The target was a DUF2293 domain-containing protein from Methylosinus: MADSTNLRSTDRSRFKIPQVLKHMRLHHPNCPSKHRGAIVARVAGRAWIEANIGKAVGITMDCYVRHTLTEYEGLLASGMNRDVARKMVKSKVDETIASWAPAPAS

The starting nanobody, numbered sequentially along its chain, was: QVQLVESGGGLVQAGGSLRLSCAASGFTIKTYLMAWYRQAPGKEREWVAAIDYNGSDTKYADSVKGRFTISRDNAKNTVYLQMNSLKPEDTAVYYCYVVTTRSYWGQGTQVTVSA

In silico complex, binder last:
Amino acid sequence: MADSTNLRSTDRSRFKIPQVLKHMRLHHPNCPSKHRGAIVARVAGRAWIEANIGKAVGITMDCYVRHTLTEYEGLLASGMNRDVARKMVKSKVDETIASWAPAPAS
Amino acid sequence: QVQLVESGGGLVQAGGSLRLSCAASGFTIKTYLMAWYRQAPGKEREWVAAIDYNGSDTKYADSVKGRFTISRDNAKNTVYLQMNSLKPEDTAVYYCYVVTTRSYWGQGTQVTVSA
């Protein structure tokens, strides 16, 4: 008998634009404003299942960078297997996202 | 203008080896992923091998793993495909490929492997 404590077991999280923007500025301050705006809009524009804001931003940044800032789409159009194409561009995705992190304290 | 020119194809007996070259001009390959594809008569073009811009990460189609090696020489602006233990099913036109601002293909070089 779990029903008396069951609220909305299928509820999804939504994150509002100011909340996502604050997260981006705190953790990814060197993300160019053009890309930040696009990423923030994509995070805020959908409901998230079993994801906190950090996970939602991380997933969205990864997808955004892969599709817009690497060779990925061209590789798919040329007939490369999707899993292979993702692996071939992964270092560029990771390096790009890492370049947006705060500078180390001096 | 961007141009890719393949060479090194030919007729070889099964079990033999060939080395393909892809000379690039109009851009430097140094910062780009390069790949080889092939197309046998009546079949769709299929991916064969790829090498990332820093040369440390290479990937191969399952059908060629352990037999083919992709490499790059950025100083010569050239990509290579070393093909060992060739089989009749490797018979195809082989194409070099790059994506810069758009996709570019070479003209292709014919590889024919006789039984």
């Amino acid at each position: 008998m779990a029903d008396s404590t069951n609220l909305r077991s299928t509820d999804r999280s939504r994150f509002k634009i100011p909340q996502v923007l604050k997260h981006m500025r705190l953790h990814h301050p060197n993300c160019p404003s053009k890309h930040r705006g696009a990423i923030v809009a994509r995070v805020a524009g959908r409901a998230w299942i079993e994801a906190n804001i950090g996970k939602a931003v991380g997933i969205t940044m990864d997808c955004y960078v892969r599709h817009t800032l690497t060779e990925y789409e061209g590789l798919l159009a040329s007939g490369m297997n999707r899993d292979v194409a993702r692996k071939m561009v992964k270092s560029k995705v990771d390096e790009t996202i890492a370049s947006w992190a705060p500078a180390p304290a001096s | 203008q961007v141009q890719l020119v393949e060479s090194g194809g030919g007729l070889v007996q099964a079990g033999g080896s060939l080395r393909l070259s892809c000379a690039a001009s109009g851009f430097t390959i140094k910062t780009y992923l390069m790949a080889w594809y092939r197309q046998a008569p009546g079949k769709e073009r299929e991916w064969v091998a790829a090498i990332d811009y820093n040369g440390s990460d290479t990937k191969y189609a399952d059908s060629v793993k352990g037999r083919f090696t992709i490499s790059r020489d950025n100083a010569k602006n050239t990509v290579y495909l070393q093909m060992n233990s060739l089989k009749p099913e490797d018979t195809a036109v082989y194409y070099c490929y790059v994506v810069t601002t758009r996709s570019y293909w070479g003209q292709g070089t014919q590889v024919t492997v006789s039984a």

All structures and effects on binding described here were computed, not measured.

The binder bearing p.Leu33Phe/p.Ala35Lys was predicted to stick to the target far worse than the starting design. In CDR1, Leu33 had rested against target Leu75 and Met88, while Ala35 had made no consistent contact. The variant could not be placed reliably. A bulky ring or a new charge may have suited this nonpolar patch poorly, but the swaps were not separated.

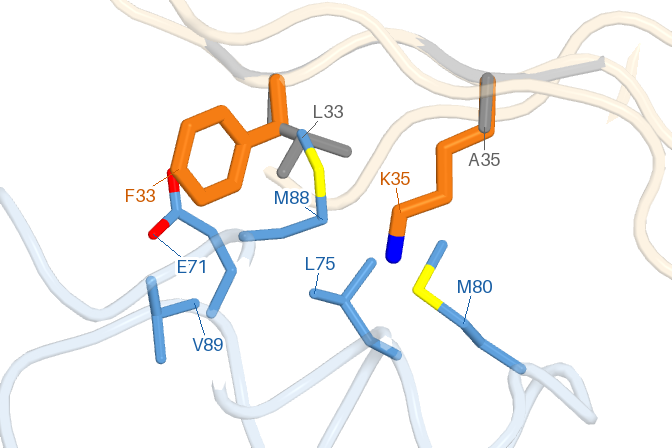
Swaps p.Leu33Phe/p.Ala35Lys overlaid on the earlier pose, with old side chains gray, new ones orange and target residues, including Leu75 and Met88, blue. Only one of the repeated predictions is pictured each time, with dashes for its possible hydrogen bonds; a bond that most other predictions lack is treated as absent in the text.

The sequence containing p.Thr31Ser/p.Tyr97Thr was modelled as binding much more loosely than the start, and its position was uncertain. Thr31 had only grazed target Glu71, whereas Tyr97 in CDR3 had hydrogen-bonded to the target's Gly74 backbone and leaned on its Ser78. Losing the tyrosine's reach seemed the likelier cause.

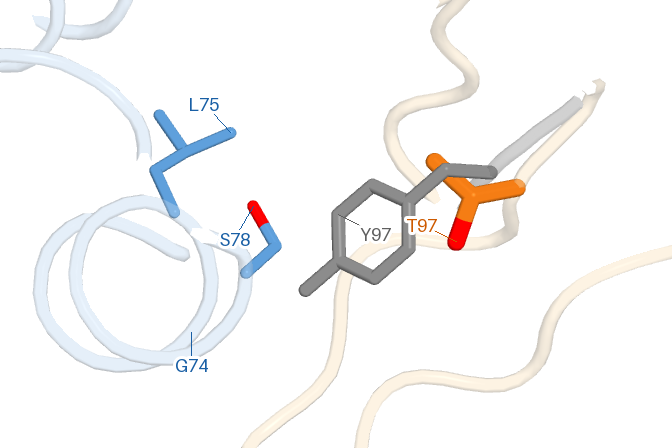
Swap p.Tyr97Thr beside target Gly74, Leu75 and Ser78.

Variant p.Tyr32His/p.Asp52Asn gave a predicted affinity gain and became the current lead. His32 gave up a marginal contact with target Glu71. In CDR2, Asn52 lay against target Met88 and hydrogen-bonded to its backbone, where aspartate had hardly touched. A neutral amide can donate such a bond and is easier to bury than a carboxylate, although either swap could have contributed.

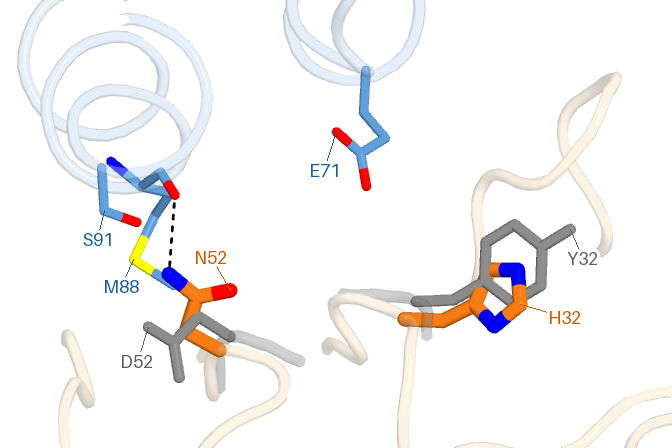
Swaps p.Tyr32His/p.Asp52Asn with target Glu71, Met88 and Ser91.

The design bearing p.Ile51Phe/p.Asp57Ser was expected to stick less well than the current lead. Both CDR2 positions stayed at the fringe of target Met88, while a faint contact with target Lys87 and the binder's Asn52 hydrogen bond disappeared. This suggested a small loop rearrangement without establishing the cause.

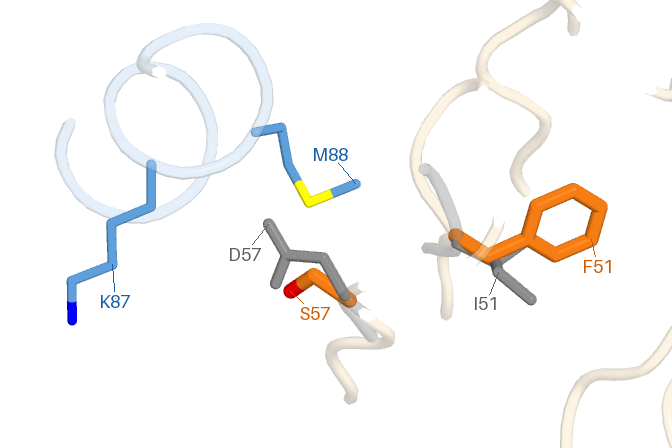
Swaps p.Ile51Phe/p.Asp57Ser near target Lys87 and Met88.

The sequence containing p.Ala50Tyr/p.Asn52His bound far more loosely than the current lead in the prediction. Ala50 and Asn52 had both sat against target Met88, and no dependable arrangement emerged without them. The two rings plausibly needed more room than this part of CDR2 offered.

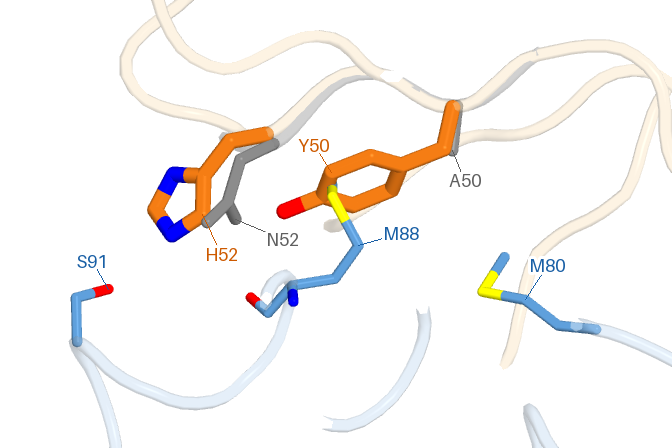
Swaps p.Ala50Tyr/p.Asn52His overlaid on the earlier pose, with target Met80, Met88 and Ser91.

Variant p.Ala50Glu/p.Ile51Leu brought a large loss of predicted affinity and left the binding geometry unresolved. Ile51 had been peripheral, but the methyl group of Ala50 had met target Met88 directly. Placing a charge against that nonpolar side chain was the more probable liability.

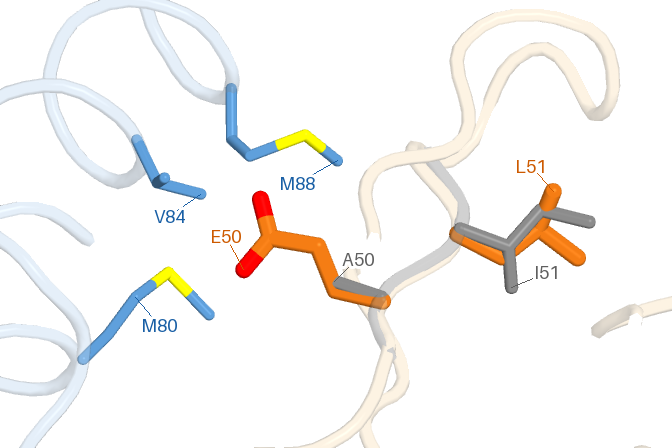
Swaps p.Ala50Glu/p.Ile51Leu overlaid on the earlier pose, with target Met80, Val84 and Met88.

The binder bearing p.Asn52Pro was predicted to stick about as well as the current lead, which was retained. Proline kept the contact with target Met88 but could not donate a hydrogen bond to its backbone. That bond therefore appeared dispensable, at least with a compact nonpolar ring in its place.

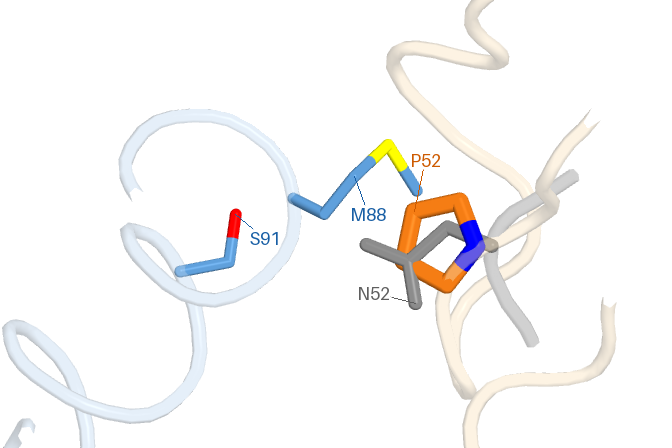
Swap p.Asn52Pro beside target Met88 and Ser91.

The sequence containing p.Leu33Lys/p.Tyr53Asn was computed to bind much more loosely, with no trustworthy placement. In the current lead, Tyr53 of CDR2 had merely brushed target Ser91 and Glu95, while Leu33 had covered target Leu75 and Met88. The cost of burying lysine there offered one explanation.

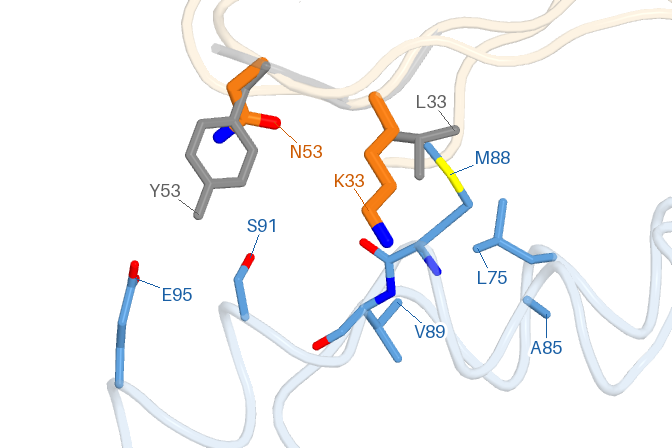
Swaps p.Leu33Lys/p.Tyr53Asn overlaid on the earlier pose, with target Leu75, Met88, Ser91 and Glu95.

For variant p.Leu33Phe/p.Asp57Glu, predicted affinity fell steeply, and the complex was again poorly defined. The swap at binder position 57 preserved the charge of a residue that had scarcely reached the target. Suspicion thus fell on Phe33, common to two unfavorable designs and perhaps too large for the space beside target Leu75 and Met88.

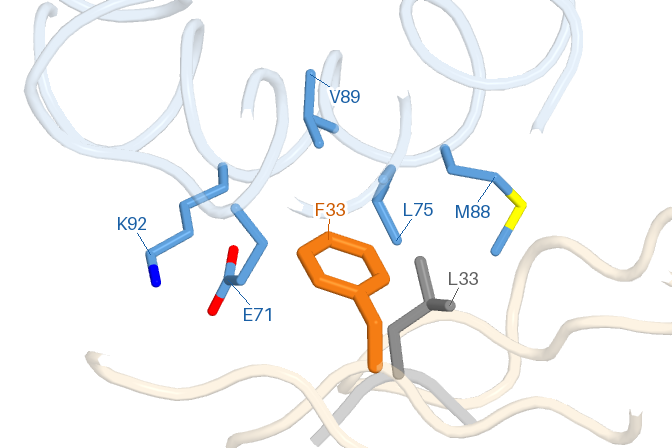
Swap p.Leu33Phe among target Glu71, Leu75, Met88 and Val89.

The design bearing p.Thr31Tyr was expected to hold the target about as well as the current lead and was not carried forward. Neither residue made a lasting target contact, so the larger side chain was presumably accommodated outside the interface.

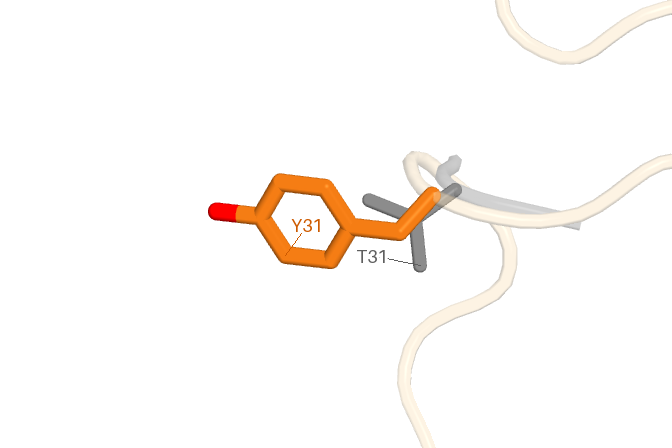
Swap p.Thr31Tyr, with no target residue near enough to draw.

The sequence containing p.Leu33Val was predicted to bind more tightly and became the current lead. Valine kept the contacts with target Leu75 and Met88, and also met target Glu71, hydrogen-bonding to it through the binder's backbone. Binder Tyr53 gained packing and a hydrogen bond with the same glutamate, and Ala50 reached target Met80, although Asn52 lost its hydrogen bond. The shorter side chain apparently let the loops settle closer to target Glu71 while still covering the nonpolar patch.

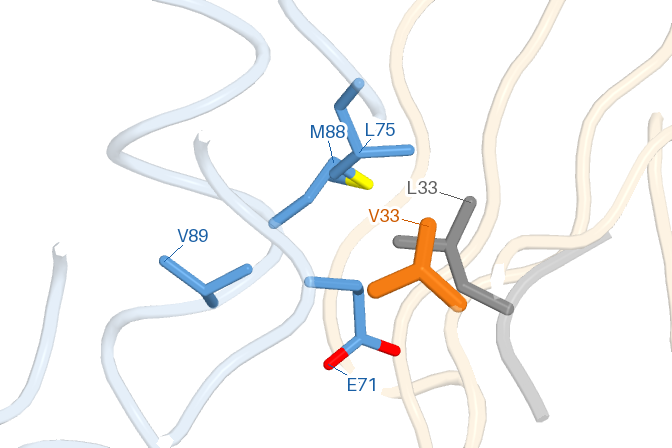
Swap p.Leu33Val among target Glu71, Leu75, Met88 and Val89.

Variant p.Val33Gly showed a large predicted affinity loss against this new lead. Glycine retained only a glancing contact with target Met88, and the binder shifted. Its Tyr97 reached target Leu75, but Ala50 left target Met80, Asn52 left target Met88, and Tyr53 lost its bond to target Glu71. Some nonpolar bulk at position 33 seemed necessary to seat the surrounding residues.

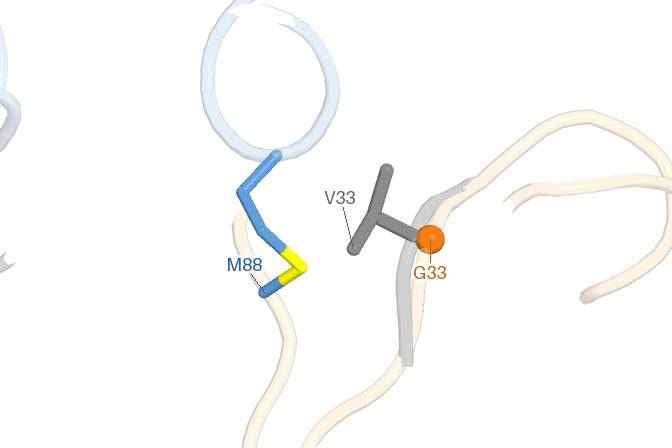
Swap p.Val33Gly near target Met88, with the previous binder overlaid on the new pose.

The binder bearing p.Val33Ile/p.Ala50Met was modelled as sticking far worse than the current lead and had no well-defined orientation. Both swaps preserved nonpolar character but enlarged residues that had shared target Met88. Crowding was a reasonable inference, though it could not be assigned to either one.

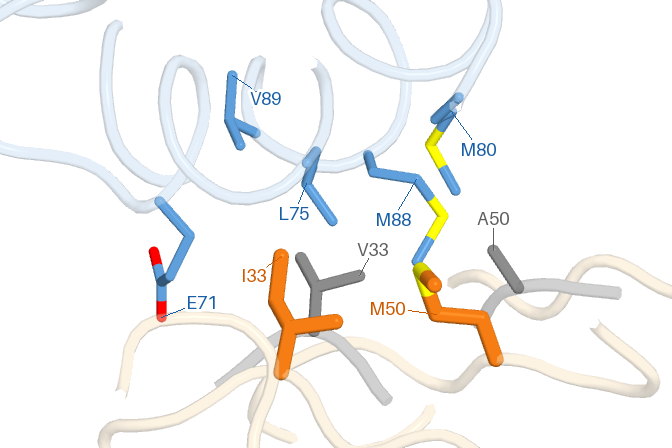
Swaps p.Val33Ile/p.Ala50Met with target Glu71, Leu75, Met80 and Met88.

The sequence containing p.Asp57Val was computed to bind more tightly and became the current lead. Both aspartate and valine lay against target Met88, so the contacts alone did not explain the gain. Valine may have been the better neighbor for methionine because it required no charged group to shed water.

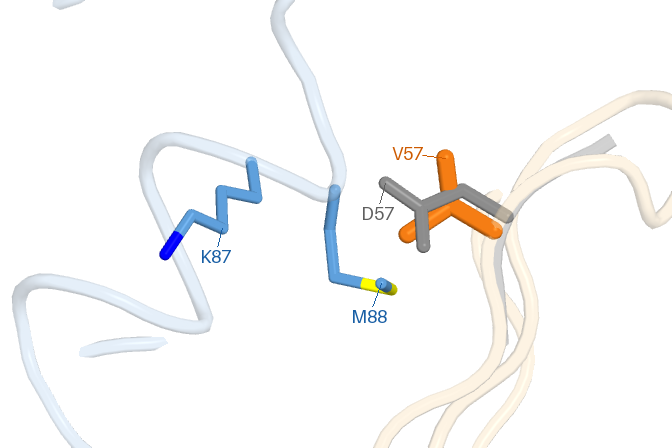
Swap p.Asp57Val beside target Lys87 and Met88.

Variant p.Ala50Leu/p.Tyr53His produced a large drop in predicted affinity. Leu50 spread across target Leu75, Met80 and Met88, while binder Val33 lost its hold on the first and last of these, as though displaced. His53 hydrogen-bonded to target Glu95 instead of Glu71, and framework Tyr37 lost its bond to target Ser78. The new contacts evidently did not make up for the old ones.

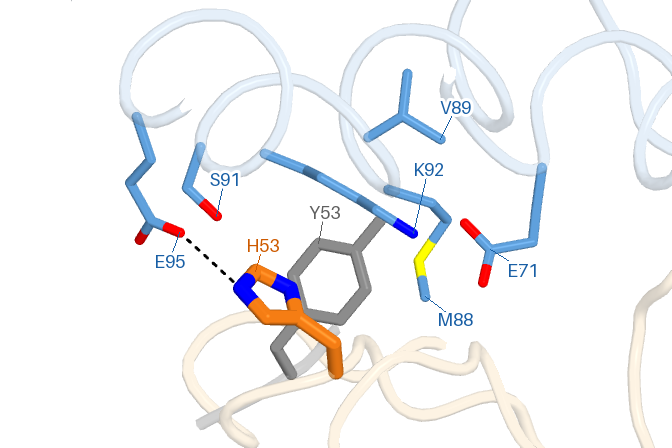
Swap p.Tyr53His with target Glu71, Ser91, Lys92 and Glu95.

The design bearing p.Tyr97Asn was predicted to stick far less well than the current lead. Asparagine kept neither the hydrogen bond to the target's Gly74 backbone nor the packing against its Ser78, which framework Trp105 also left. Binder Val99 gained a contact with target Leu75, but this did not compensate. A short polar group apparently could not replace a hydroxyl held out on an aromatic ring.

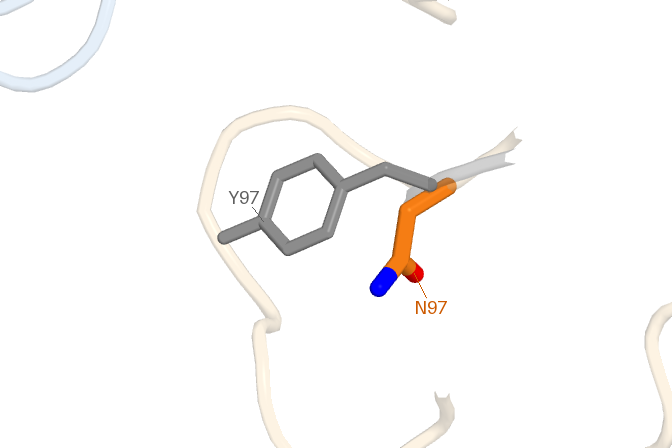
Swap p.Tyr97Asn, with the previous binder overlaid on the new pose and no target residue near enough to draw.

The sequence containing p.Asn52Val/p.Val99Leu was expected to bind much more loosely. Both positions kept their partners: target Met88 for residue 52, and target Glu71 and Gly74 for residue 99 in CDR3. The losses lay in CDR1, where Val33 parted from target Glu71 and the Thr31 backbone lost a hydrogen bond it had by then formed with target Lys92. Altered side-chain shapes may have nudged that loop away.

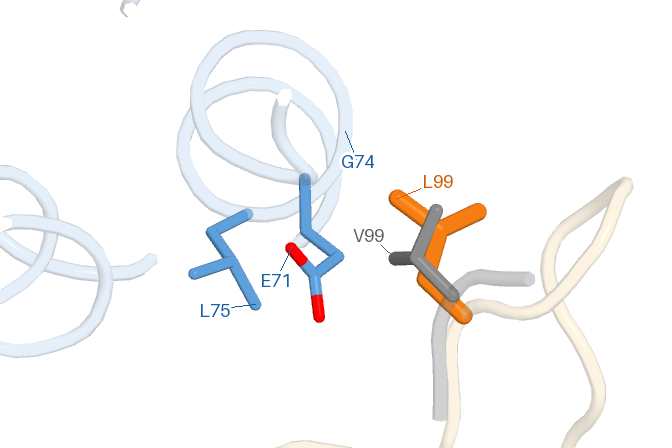
Swap p.Val99Leu beside target Glu71, Gly74 and Leu75.

Variant p.Ala50Glu led to a large predicted affinity loss, with no credible model of the complex. Made alone, the swap showed that replacing the methyl group against target Met88 with glutamate was enough to do the damage. Size, charge or both could have been responsible.

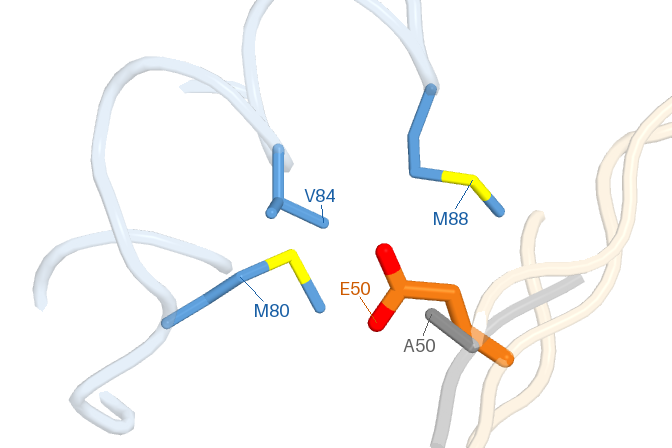
Swap p.Ala50Glu near target Met80, Val84 and Met88.

The binder bearing p.Val33Met/p.Tyr53Gly was modelled as sticking far worse than the current lead. Met33 covered target Leu75, Met80 and Met88 but abandoned Glu71, and Gly53 supplied none of the tyrosine's contacts with target Glu71, Val89 and Lys92. Binder Thr31 lost its backbone bond, and Val99 traded target Gly74 for Leu75. Wider nonpolar coverage seemingly could not offset these losses.

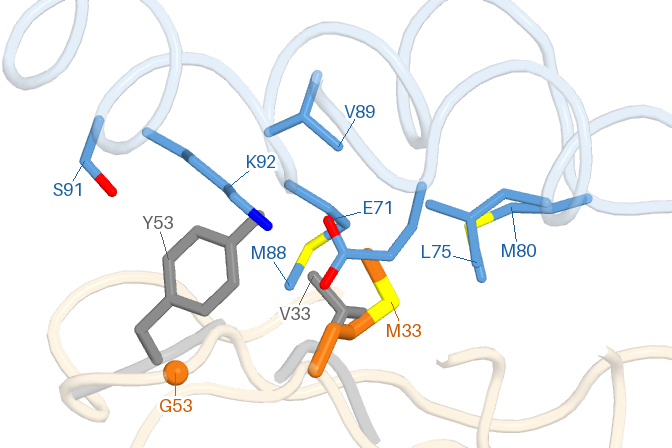
Swaps p.Val33Met/p.Tyr53Gly with target Glu71, Leu75, Met80, Met88 and Lys92.

The best design overall carried p.Tyr32His/p.Leu33Val/p.Asp52Asn/p.Asp57Val and was predicted to bind far better than the start, through a confidently modelled interface: QVQLVESGGGLVQAGGSLRLSCAASGFTIKTHVMAWYRQAPGKEREWVAAINYNGSVTKYADSVKGRFTISRDNAKNTVYLQMNSLKPEDTAVYYCYVVTTRSYWGQGTQVTVSA

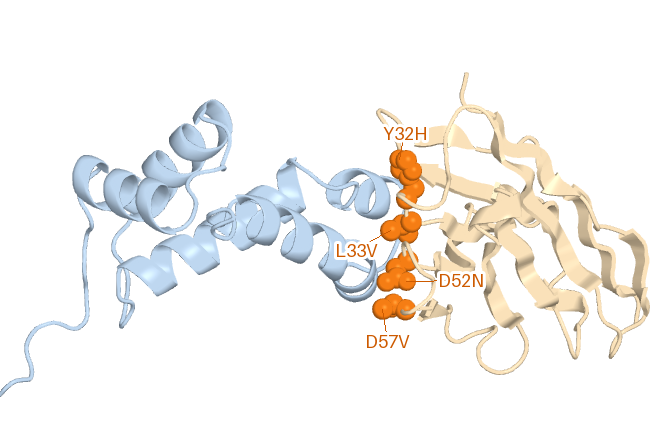
The final complex, with the target pale blue, the binder pale orange and side chains that differ from the start as orange spheres.

For this target, the predictions favored compact, uncharged side chains around its Met88. Binder position 33 did best with valine, which touched that methionine and target Leu75 while its backbone bonded to target Glu71. Alanine was preferred at 50 and valine at 57, while asparagine and proline served about equally at 52.

Aromatic residues surrounded this center in the favored design. Tyr53 engaged target Glu71, Val89 and Lys92, though it was never swapped alone, and Tyr97 spanned target Gly74 and Ser78 while Val99 met target Glu71 and Gly74. The unvaried Tyr37 and Trp105 also contacted target Ser78, Trp47 covered target Met80 and Val84, and Lys59 lay along target Val84, Lys87 and Met88.

The clearest things to avoid were glycine at binder position 33, glutamate at 50 and a short replacement for Tyr97. Paired swaps argued more tentatively against bulky or charged residues at 33 and any enlargement at 50, even when the larger side chain reached more of the target.